Interviewer: How does a binder grip a site made largely of loops, where backbone groups and asparagines need hydrogen bonds, and charged side chains sit among hydrophobic ones? That is the problem posed by this bacterial RlpA-like protein double-psi beta-barrel domain-containing protein.

The target sequence is: MTKSTLVLATAALFLGASATQSQAQSRSGRAAYNLPSRHMTTAARYEPIGSILKVTNPHTGKTITVRVDGRGPYNGNRILDLSTGSFKALYGSLGRGVGPVKYTVIKRGK

The starting nanobody is: EVQLVESGGGLVQAGGSLRLSCVASGITVSSRDMAWYRQPPGNERDWVATISGGKIDYADSVKGRFTVSRDNAKNTLYLQMNSLEPEDTATYYCWDYGKRIWGQGTLVTVSS

Structure prediction before any mutation:
């Protein structure tokens, strides 16, 4: 019987428990734009007003932070309607019109 | 060709009411995700309300004072604005999420 085996098993259990607490709500879909603004904002399908989202272009890995200041769209596969400033920051220009997006919720509003 | 045409704006005293209309052509209003936005003079355009099916969401600043409705026979989206305040002064725009188009806007001025 060795003392070393008991210590290693205990340490492994603590590390495993810590890893399972970190989760964030995430969503994937498409984003368009409608609001002519430099502010980093979006209308959102699922998230309440005041939510802060970490938004990623899954093709490039480019990531921005936006505040939800409107609601919609509710049909189709679009989950965000970004300000023009946010859309340009995420995709480089407005020319794409609609692009792939994913996000995590940093802070839920309301 | 799809068009949205807002009307019904004007000058009103604080505490008054107005009803704005957004007449659509080329789309059927009842089947669309649509929104009202407003742009106060010298400011950026702000979200007011969104309607989709039976669900309506309002900005906090207008809840309890503004009501969105549709008249399918007239293919028209309405914004009923009650208890108007000077801060409601803006050009009001209708937006269709599907076609991604704006109307030309209608000006509402609320005097103190």
């Amino acid at each position: 019987m060795t003392k070393s085996t008991l210590v290693l098993a205990t340490a492994a259990l603590f590390l495993g428990a810590s890893a399972t607490q970190s989760q964030a709500q995430s969503r994937s879909g498409r984003a368009a734009y409608n609001l002519p603004s430099r502010h980093m904002t979006t209308a959102a399908r699922y998230e309440p007003i005041g939510s802060i989202l970490k938004v990623t272009n899954p093709h490039t890995g480019k990531t921005i932070t936006v505040r939800v200041d409107g609601r919609g769209p509710y049909n189709g596969n679009r989950i965000l309607d970004l300000s023009t400033g946010s859309f340009k920051a995420l995709y480089g220009s407005l020319g794409r019109g609609v692009g792939p997006v994913k996000y995590t919720v940093i802070k839920r509003g309301k | 060709e799809v068009q949205l045409v807002e009307s019904g704006g004007g000058l009103v005293q604080a505490g008054g009411s107005l009803r704005l209309s957004c007449v659509a052509s080329g789309i059927t209003v009842s089947s669309r995700d649509m929104a009202w936005y407003r742009q106060p003079p010298g400011n950026e355009r702000d979200w007011v309300a969104t309607i989709s099916g039976g669900k309506i969401d309002y900005a906090d600043s207008v809840k309890g004072r503004f009501t969105v409705s549709r008249d399918n026979a007239k293919n028209t989206l309405y914004l009923q604005m009650n208890s108007l305040e000077p801060e409601d002064t803006a050009t009001y725009y209708c937006w269709d999420y599907g076609k991604r188009i704006w109307g030309q806007g209608t000006l509402v001025t609320v005097s103190s």

Designer: All structures and outcomes here are computed rather than measured, with each effect coming from a comparison of how predicted interfaces score. Numbering is sequential along each chain, with no antibody scheme. Every trial mutates the parent sequence, meaning the best binder so far, and is judged against it.

Interviewer: The first trial puts tyrosine in place of Asp33 in CDR1. The aspartate hydrogen-bonds to the backbone of target Tyr74 and Asn75, and to the Asn75 side chain. What happens?

Designer: The variant scores far below the parent sequence and has no reliable binding pose. A bulky ring probably cannot reproduce the bonds of a compact carboxylate.

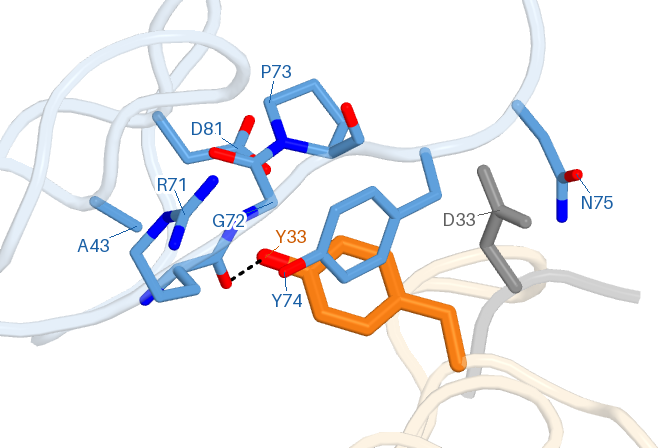
Tyrosine in place of Asp33 near target Tyr74 and Asn75, with the old side chain gray, the new orange and target residues blue. Dashes in these pictures mark polar contacts in a single prediction; the description keeps to bonds found in a majority of the models.

Interviewer: In CDR2, Asp57 lies against target Arg71 and hydrogen-bonds to Tyr74. What about glycine in its place?

Designer: That is expected to hurt badly, and the binder's placement becomes uncertain. Glycine offers no side chain for either contact and may also loosen the backbone.

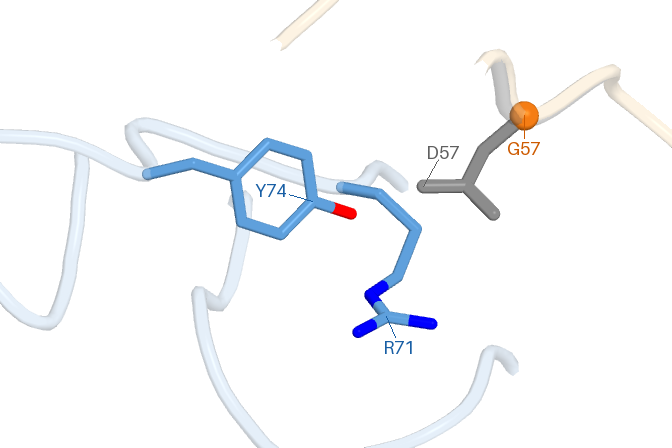
Glycine in place of Asp57, overlaid on the earlier pose beside target Arg71 and Tyr74.

Interviewer: Take arginine in place of Ser52 and tyrosine in place of Lys55. Both original CDR2 residues touch target Tyr74, while the serine bonds to Asn75 and the lysine sits near Arg71.

Designer: The predicted effect is strongly negative, with no dependable pose. Two large groups might crowd the target loop, but their effects cannot be separated here.

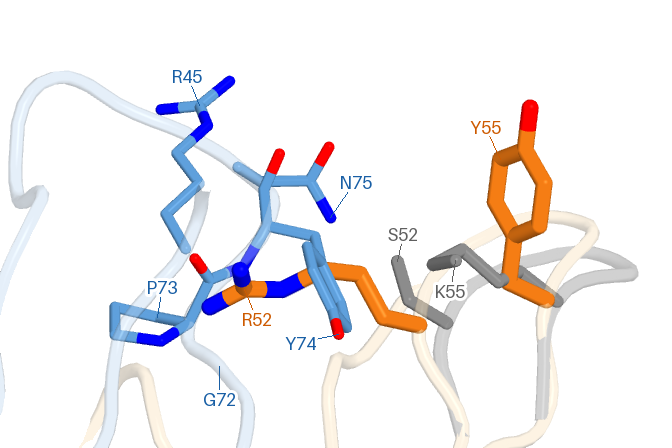
Arginine in place of Ser52 and tyrosine in place of Lys55, overlaid on the earlier pose near target Tyr74 and Asn75.

Interviewer: In CDR3, what does leucine do in place of Trp95, which rests on target Asn34?

Designer: It scores below the parent sequence. Leucine still meets Asn34, as binder Arg100 now does, but binder Tyr37 loses its hydrogen bond to that residue and Arg100 leaves target Ala32. Those losses may outweigh the gains in this setting.

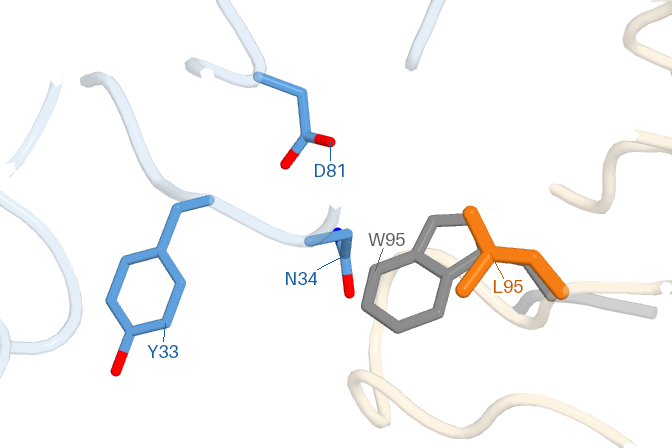
Leucine in place of Trp95, with target Tyr33, Asn34 and Asp81.

Interviewer: Binder Lys55 touches target Tyr74 and carries a positive charge close to Arg71. What about asparagine in its place?

Designer: It is predicted to weaken binding greatly, leaving no convincing pose. I infer that a long side chain reaching Tyr74 matters more than relief from charge repulsion.

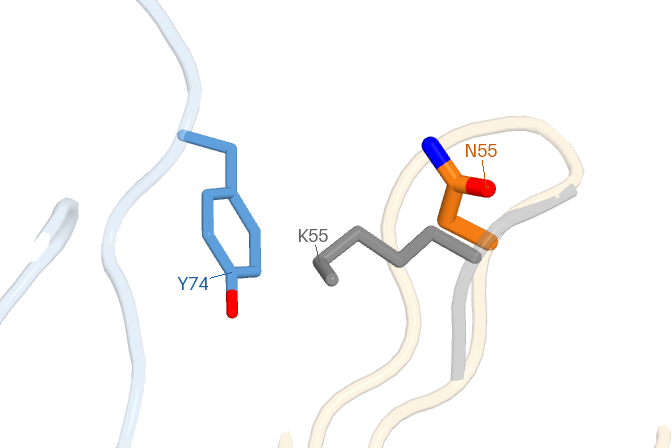
Asparagine in place of Lys55, beside target Tyr74.

Interviewer: Next is glutamine in place of Thr50 in CDR2. The threonine bonds to the backbone of target Arg71 and fits against Arg71 and Tyr74.

Designer: This scores far lower, and the complex is poorly defined. Glutamine can form hydrogen bonds too, but is probably too long to do so from threonine's position.

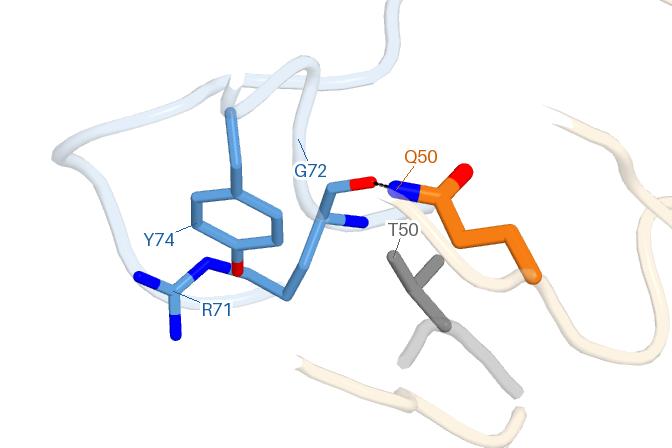
Glutamine in place of Thr50, with target Arg71, Gly72 and Tyr74.

Interviewer: What about glutamine in place of Gly98 with serine in place of Arg100, in CDR3? The glycine grazes target Arg78; the arginine contacts Ala32, Arg78 and Gly97, bonding to the Gly97 backbone.

Designer: The pair is predicted to be highly deleterious, with no trustworthy pose. Serine's short reach is a plausible cause, though this trial does not isolate it.

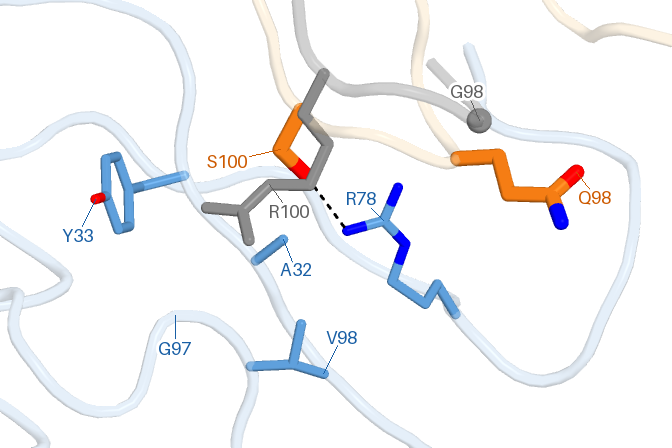
Serine in place of Arg100 and glutamine in place of Gly98, near target Ala32, Arg78 and Gly97.

Interviewer: Suppose glutamine in place of Gly98 comes with threonine in place of Asp57, the partner of target Arg71 and Tyr74.

Designer: That also falls far below the parent sequence, and the docking is unresolved. Branched threonine may fit poorly there, but either mutation could contribute.

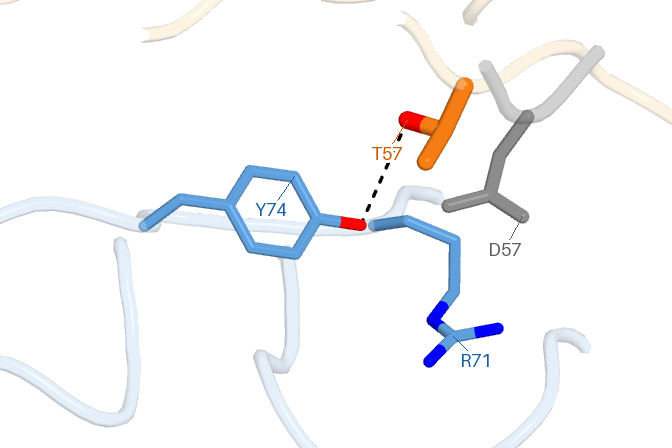
Threonine in place of Asp57, with target Arg71 and Tyr74.

Interviewer: And glutamine in place of Gly98 with arginine in place of Lys55, which leans on target Tyr74?

Designer: This pair is expected to help, and both mutations enter the parent sequence. Arg55 still touches Tyr74 near Arg71, and Gln98 only brushes target Arg78. Arginine's flat, charged end can suit an aromatic ring, but the contacts do not explain the gain or assign credit.

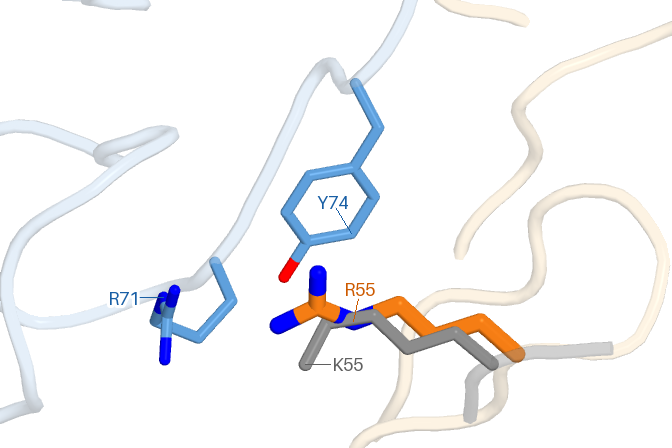
Arginine in place of Lys55, with target Arg71 and Tyr74.

Interviewer: Now consider proline in place of Asp33 and methionine in place of Tyr97. The aspartate holds target Tyr74 and Asn75. The CDR3 tyrosine covers Gly72, Pro73 and Asp81 and makes hydrogen bonds with Arg71 and Arg78.

Designer: The predicted effect is sharply negative, and no credible pose emerges. Both replacements remove polar groups that likely anchor the target's backbone.

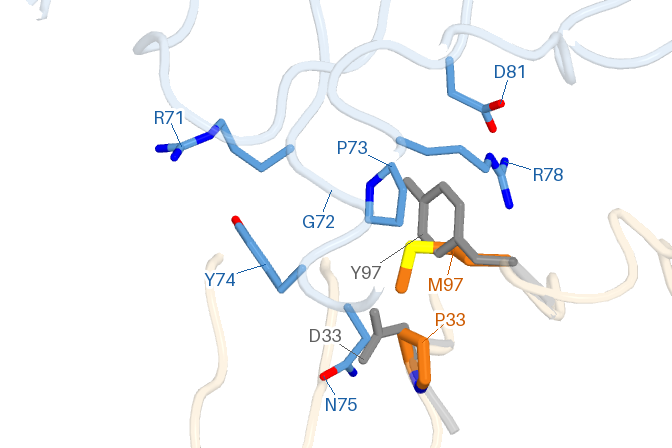
Methionine in place of Tyr97 and proline in place of Asp33, overlaid on the earlier pose along target Arg71 to Asn75.

Interviewer: What about glycine in place of Ser52, which touches target Tyr74 and bonds to Asn75?

Designer: It scores far above the parent sequence and is carried forward. Gly52 hardly reaches Tyr74 and the serine's bond is gone, but binder Asp33 gains contact with target Pro73. Removing the side chain may let the loops settle together more comfortably.

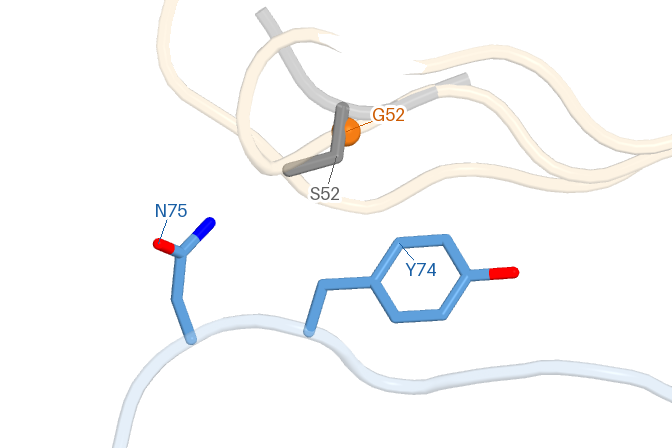
Glycine in place of Ser52, beside target Tyr74 and Asn75.

Interviewer: Try methionine in place of Asp33 and tryptophan in place of Thr50. Between them, the originals engage target Arg71, Pro73, Tyr74 and Asn75.

Designer: These are predicted to weaken binding severely. The binder adopts a different pose, with Met33 against target Leu35, Asp69 and Gly70, and Trp50 against Thr41 and Asp69. The original arrangement probably cannot accommodate such bulk while losing its polar anchors.

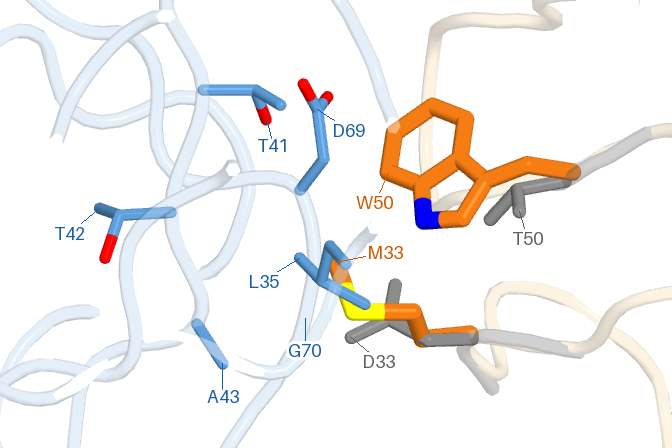
Methionine in place of Asp33 and tryptophan in place of Thr50 near target Leu35, Thr41 and Asp69, with the old binder overlaid on the new pose.

Interviewer: Binder Trp95 still rests on target Asn34. How does leucine in its place fare in the current parent sequence?

Designer: Now it is predicted to be beneficial, and it is kept. Leucine retains that contact, and binder Tyr37 again loses its bond. This time, however, the backbones of binder Tyr97 and Gln98 gain hydrogen bonds to target Asn34 and Arg78, respectively. The intervening mutations may allow CDR3 to use the room that tryptophan vacates.

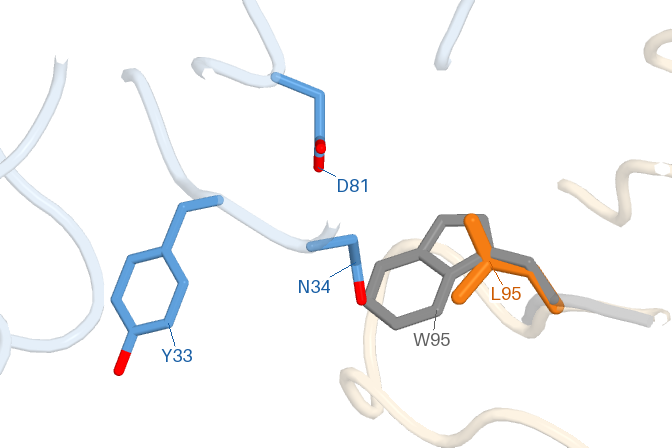
Leucine in place of Trp95, near target Tyr33, Asn34 and Asp81.

Interviewer: What of aspartate in place of Arg55 with asparagine in place of Asp57, both facing target Arg71 and Tyr74?

Designer: Together they are expected to hurt greatly. Asn57 keeps the old contacts, but Asp55 finds no lasting partner, and binder Gln98 loses its bond to target Arg78. This again suggests that reach at position 55 matters more than complementing the charge of Arg71.

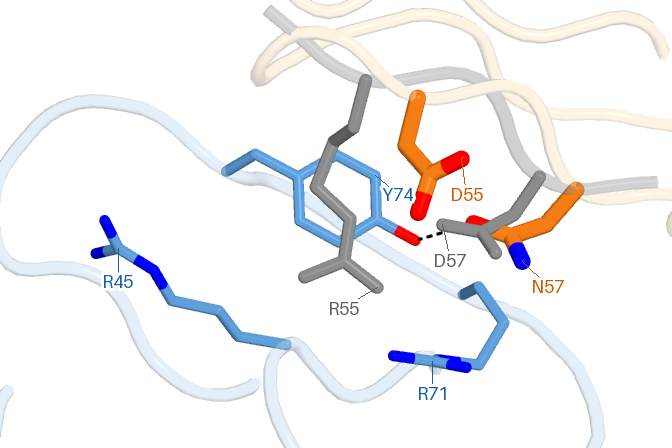
Asparagine in place of Asp57 and aspartate in place of Arg55, with target Arg45, Arg71 and Tyr74.

Interviewer: Next come proline in place of Leu95 and lysine in place of Arg100. Both originals touch target Asn34, and the arginine now bonds to the backbones of Tyr33 and Gly97.

Designer: The variant scores far below the parent sequence. Pro95 scarcely meets Asn34, and Lys100 keeps the Gly97 bond but loses the one to Tyr33. Both recently gained CDR3 backbone bonds vanish, perhaps because proline distorts the loop, although lysine may share the blame.

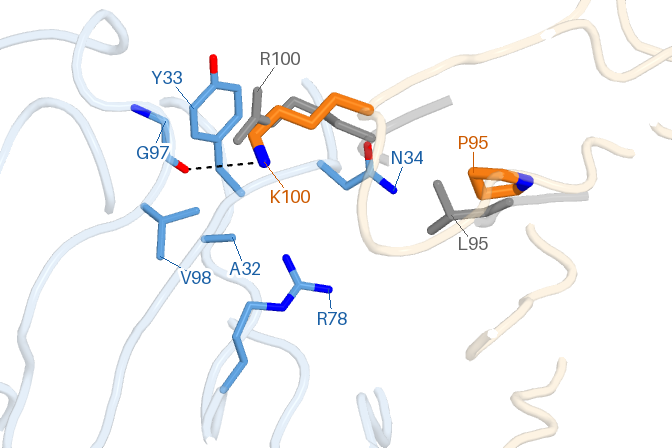
Lysine in place of Arg100 and proline in place of Leu95, near target Tyr33, Asn34 and Gly97.

Interviewer: How about leucine in place of Asp33 and threonine in place of Leu95? The originals contact target Pro73 through Asn75, and Asn34, respectively.

Designer: That is predicted to be very deleterious, with no settled pose. Leucine cannot supply the aspartate's hydrogen bonds, which is a likely cause; threonine's share is unknown.

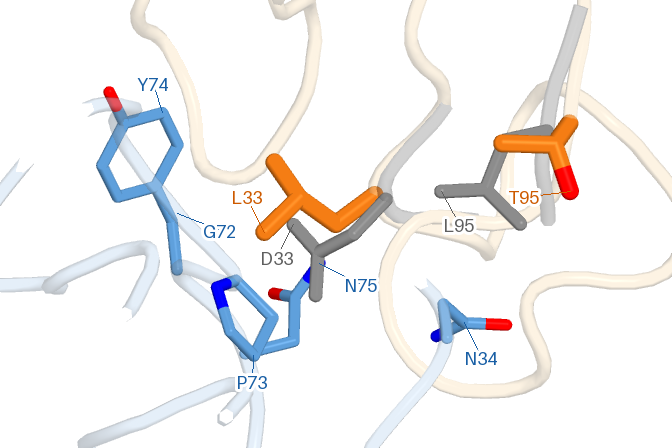
Leucine in place of Asp33 and threonine in place of Leu95, overlaid on the earlier pose near target Asn34, Tyr74 and Asn75.

Interviewer: Consider lysine in place of Arg32, which skims target Asn75 from CDR1, plus serine in place of Asp57, beside target Arg71 and Tyr74.

Designer: The pair is predicted to be roughly neutral and is not kept. Lys32 stays peripheral, while Ser57 preserves the Arg71 contact and the Tyr74 bond. A negative charge therefore seems dispensable at position 57 in this setting.

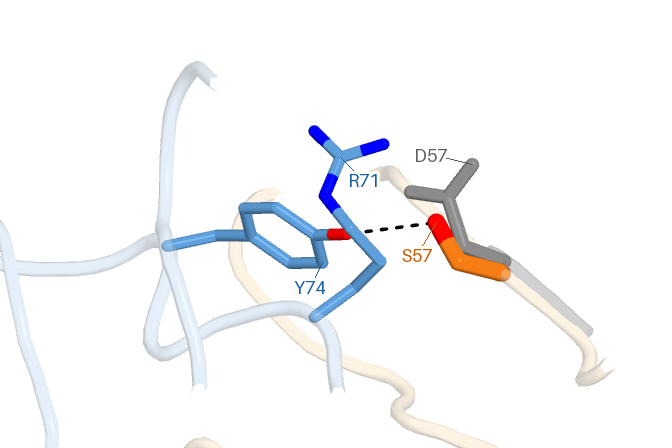
Serine in place of Asp57, with target Arg71 and Tyr74.

Interviewer: And lysine in place of Ile101, a CDR3 residue just within reach of target Asn34?

Designer: It scores about level with the parent sequence, which stays unchanged. Lysine is equally marginal to the interface, so its chemistry probably matters little.

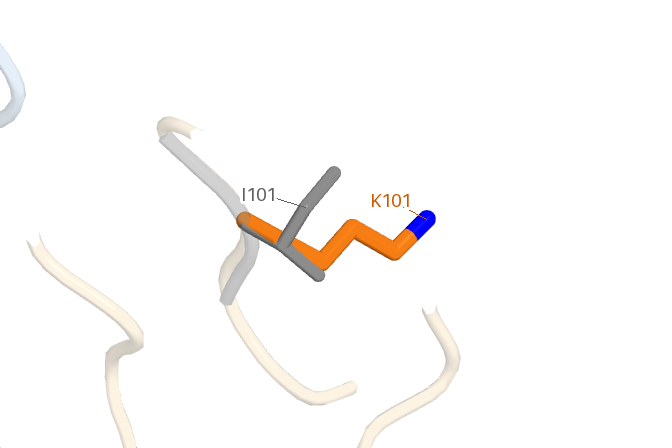
Lysine in place of Ile101, with no target residue close enough to draw.

Interviewer: Which design comes out best overall?

Designer: It has glycine in place of Ser52, arginine in place of Lys55, leucine in place of Trp95 and glutamine in place of Gly98. It scores far above the start, with a confidently predicted interface.

Its sequence is: EVQLVESGGGLVQAGGSLRLSCVASGITVSSRDMAWYRQPPGNERDWVATIGGGRIDYADSVKGRFTVSRDNAKNTLYLQMNSLEPEDTATYYCLDYQKRIWGQGTLVTVSS

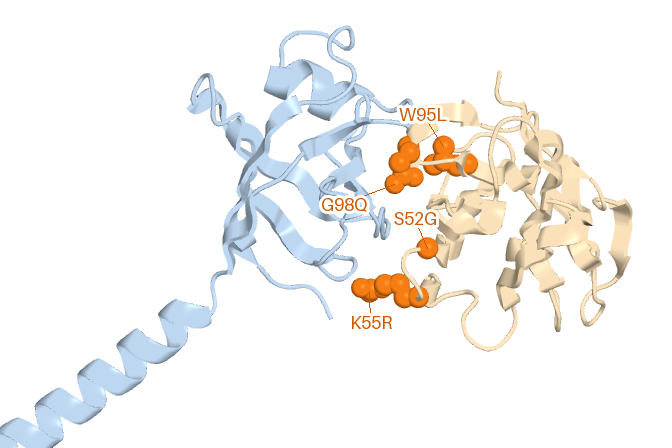
The final complex, with the target pale blue, the binder pale orange and side chains that differ from the start as orange spheres.

Interviewer: So what does this target want from a binder?

Designer: The predictions favor compact polar groups against the target loop from Arg71 to Asn75: binder Asp33 and Thr50 for its backbone, and aspartate or possibly serine at 57. They also favor glycine at 52 and a long arginine or lysine at 55, despite the nearby positive charge.

In CDR3, the preferred design keeps Tyr97 against that same loop and Arg100 reaching the backbone of target Tyr33 and Gly97, though neither is mutated alone. Leucine at 95 is favored only with the other retained mutations present. Framework Tyr37, Glu44, Arg45, Trp47 and Trp102 add modelled contacts whose importance is untested.

The predictions argue against bulky or nonpolar replacements at 33 and 50, short side chains at 55 and glycine at 57. Less certainly, they also disfavor proline at 95 and replacing Arg100.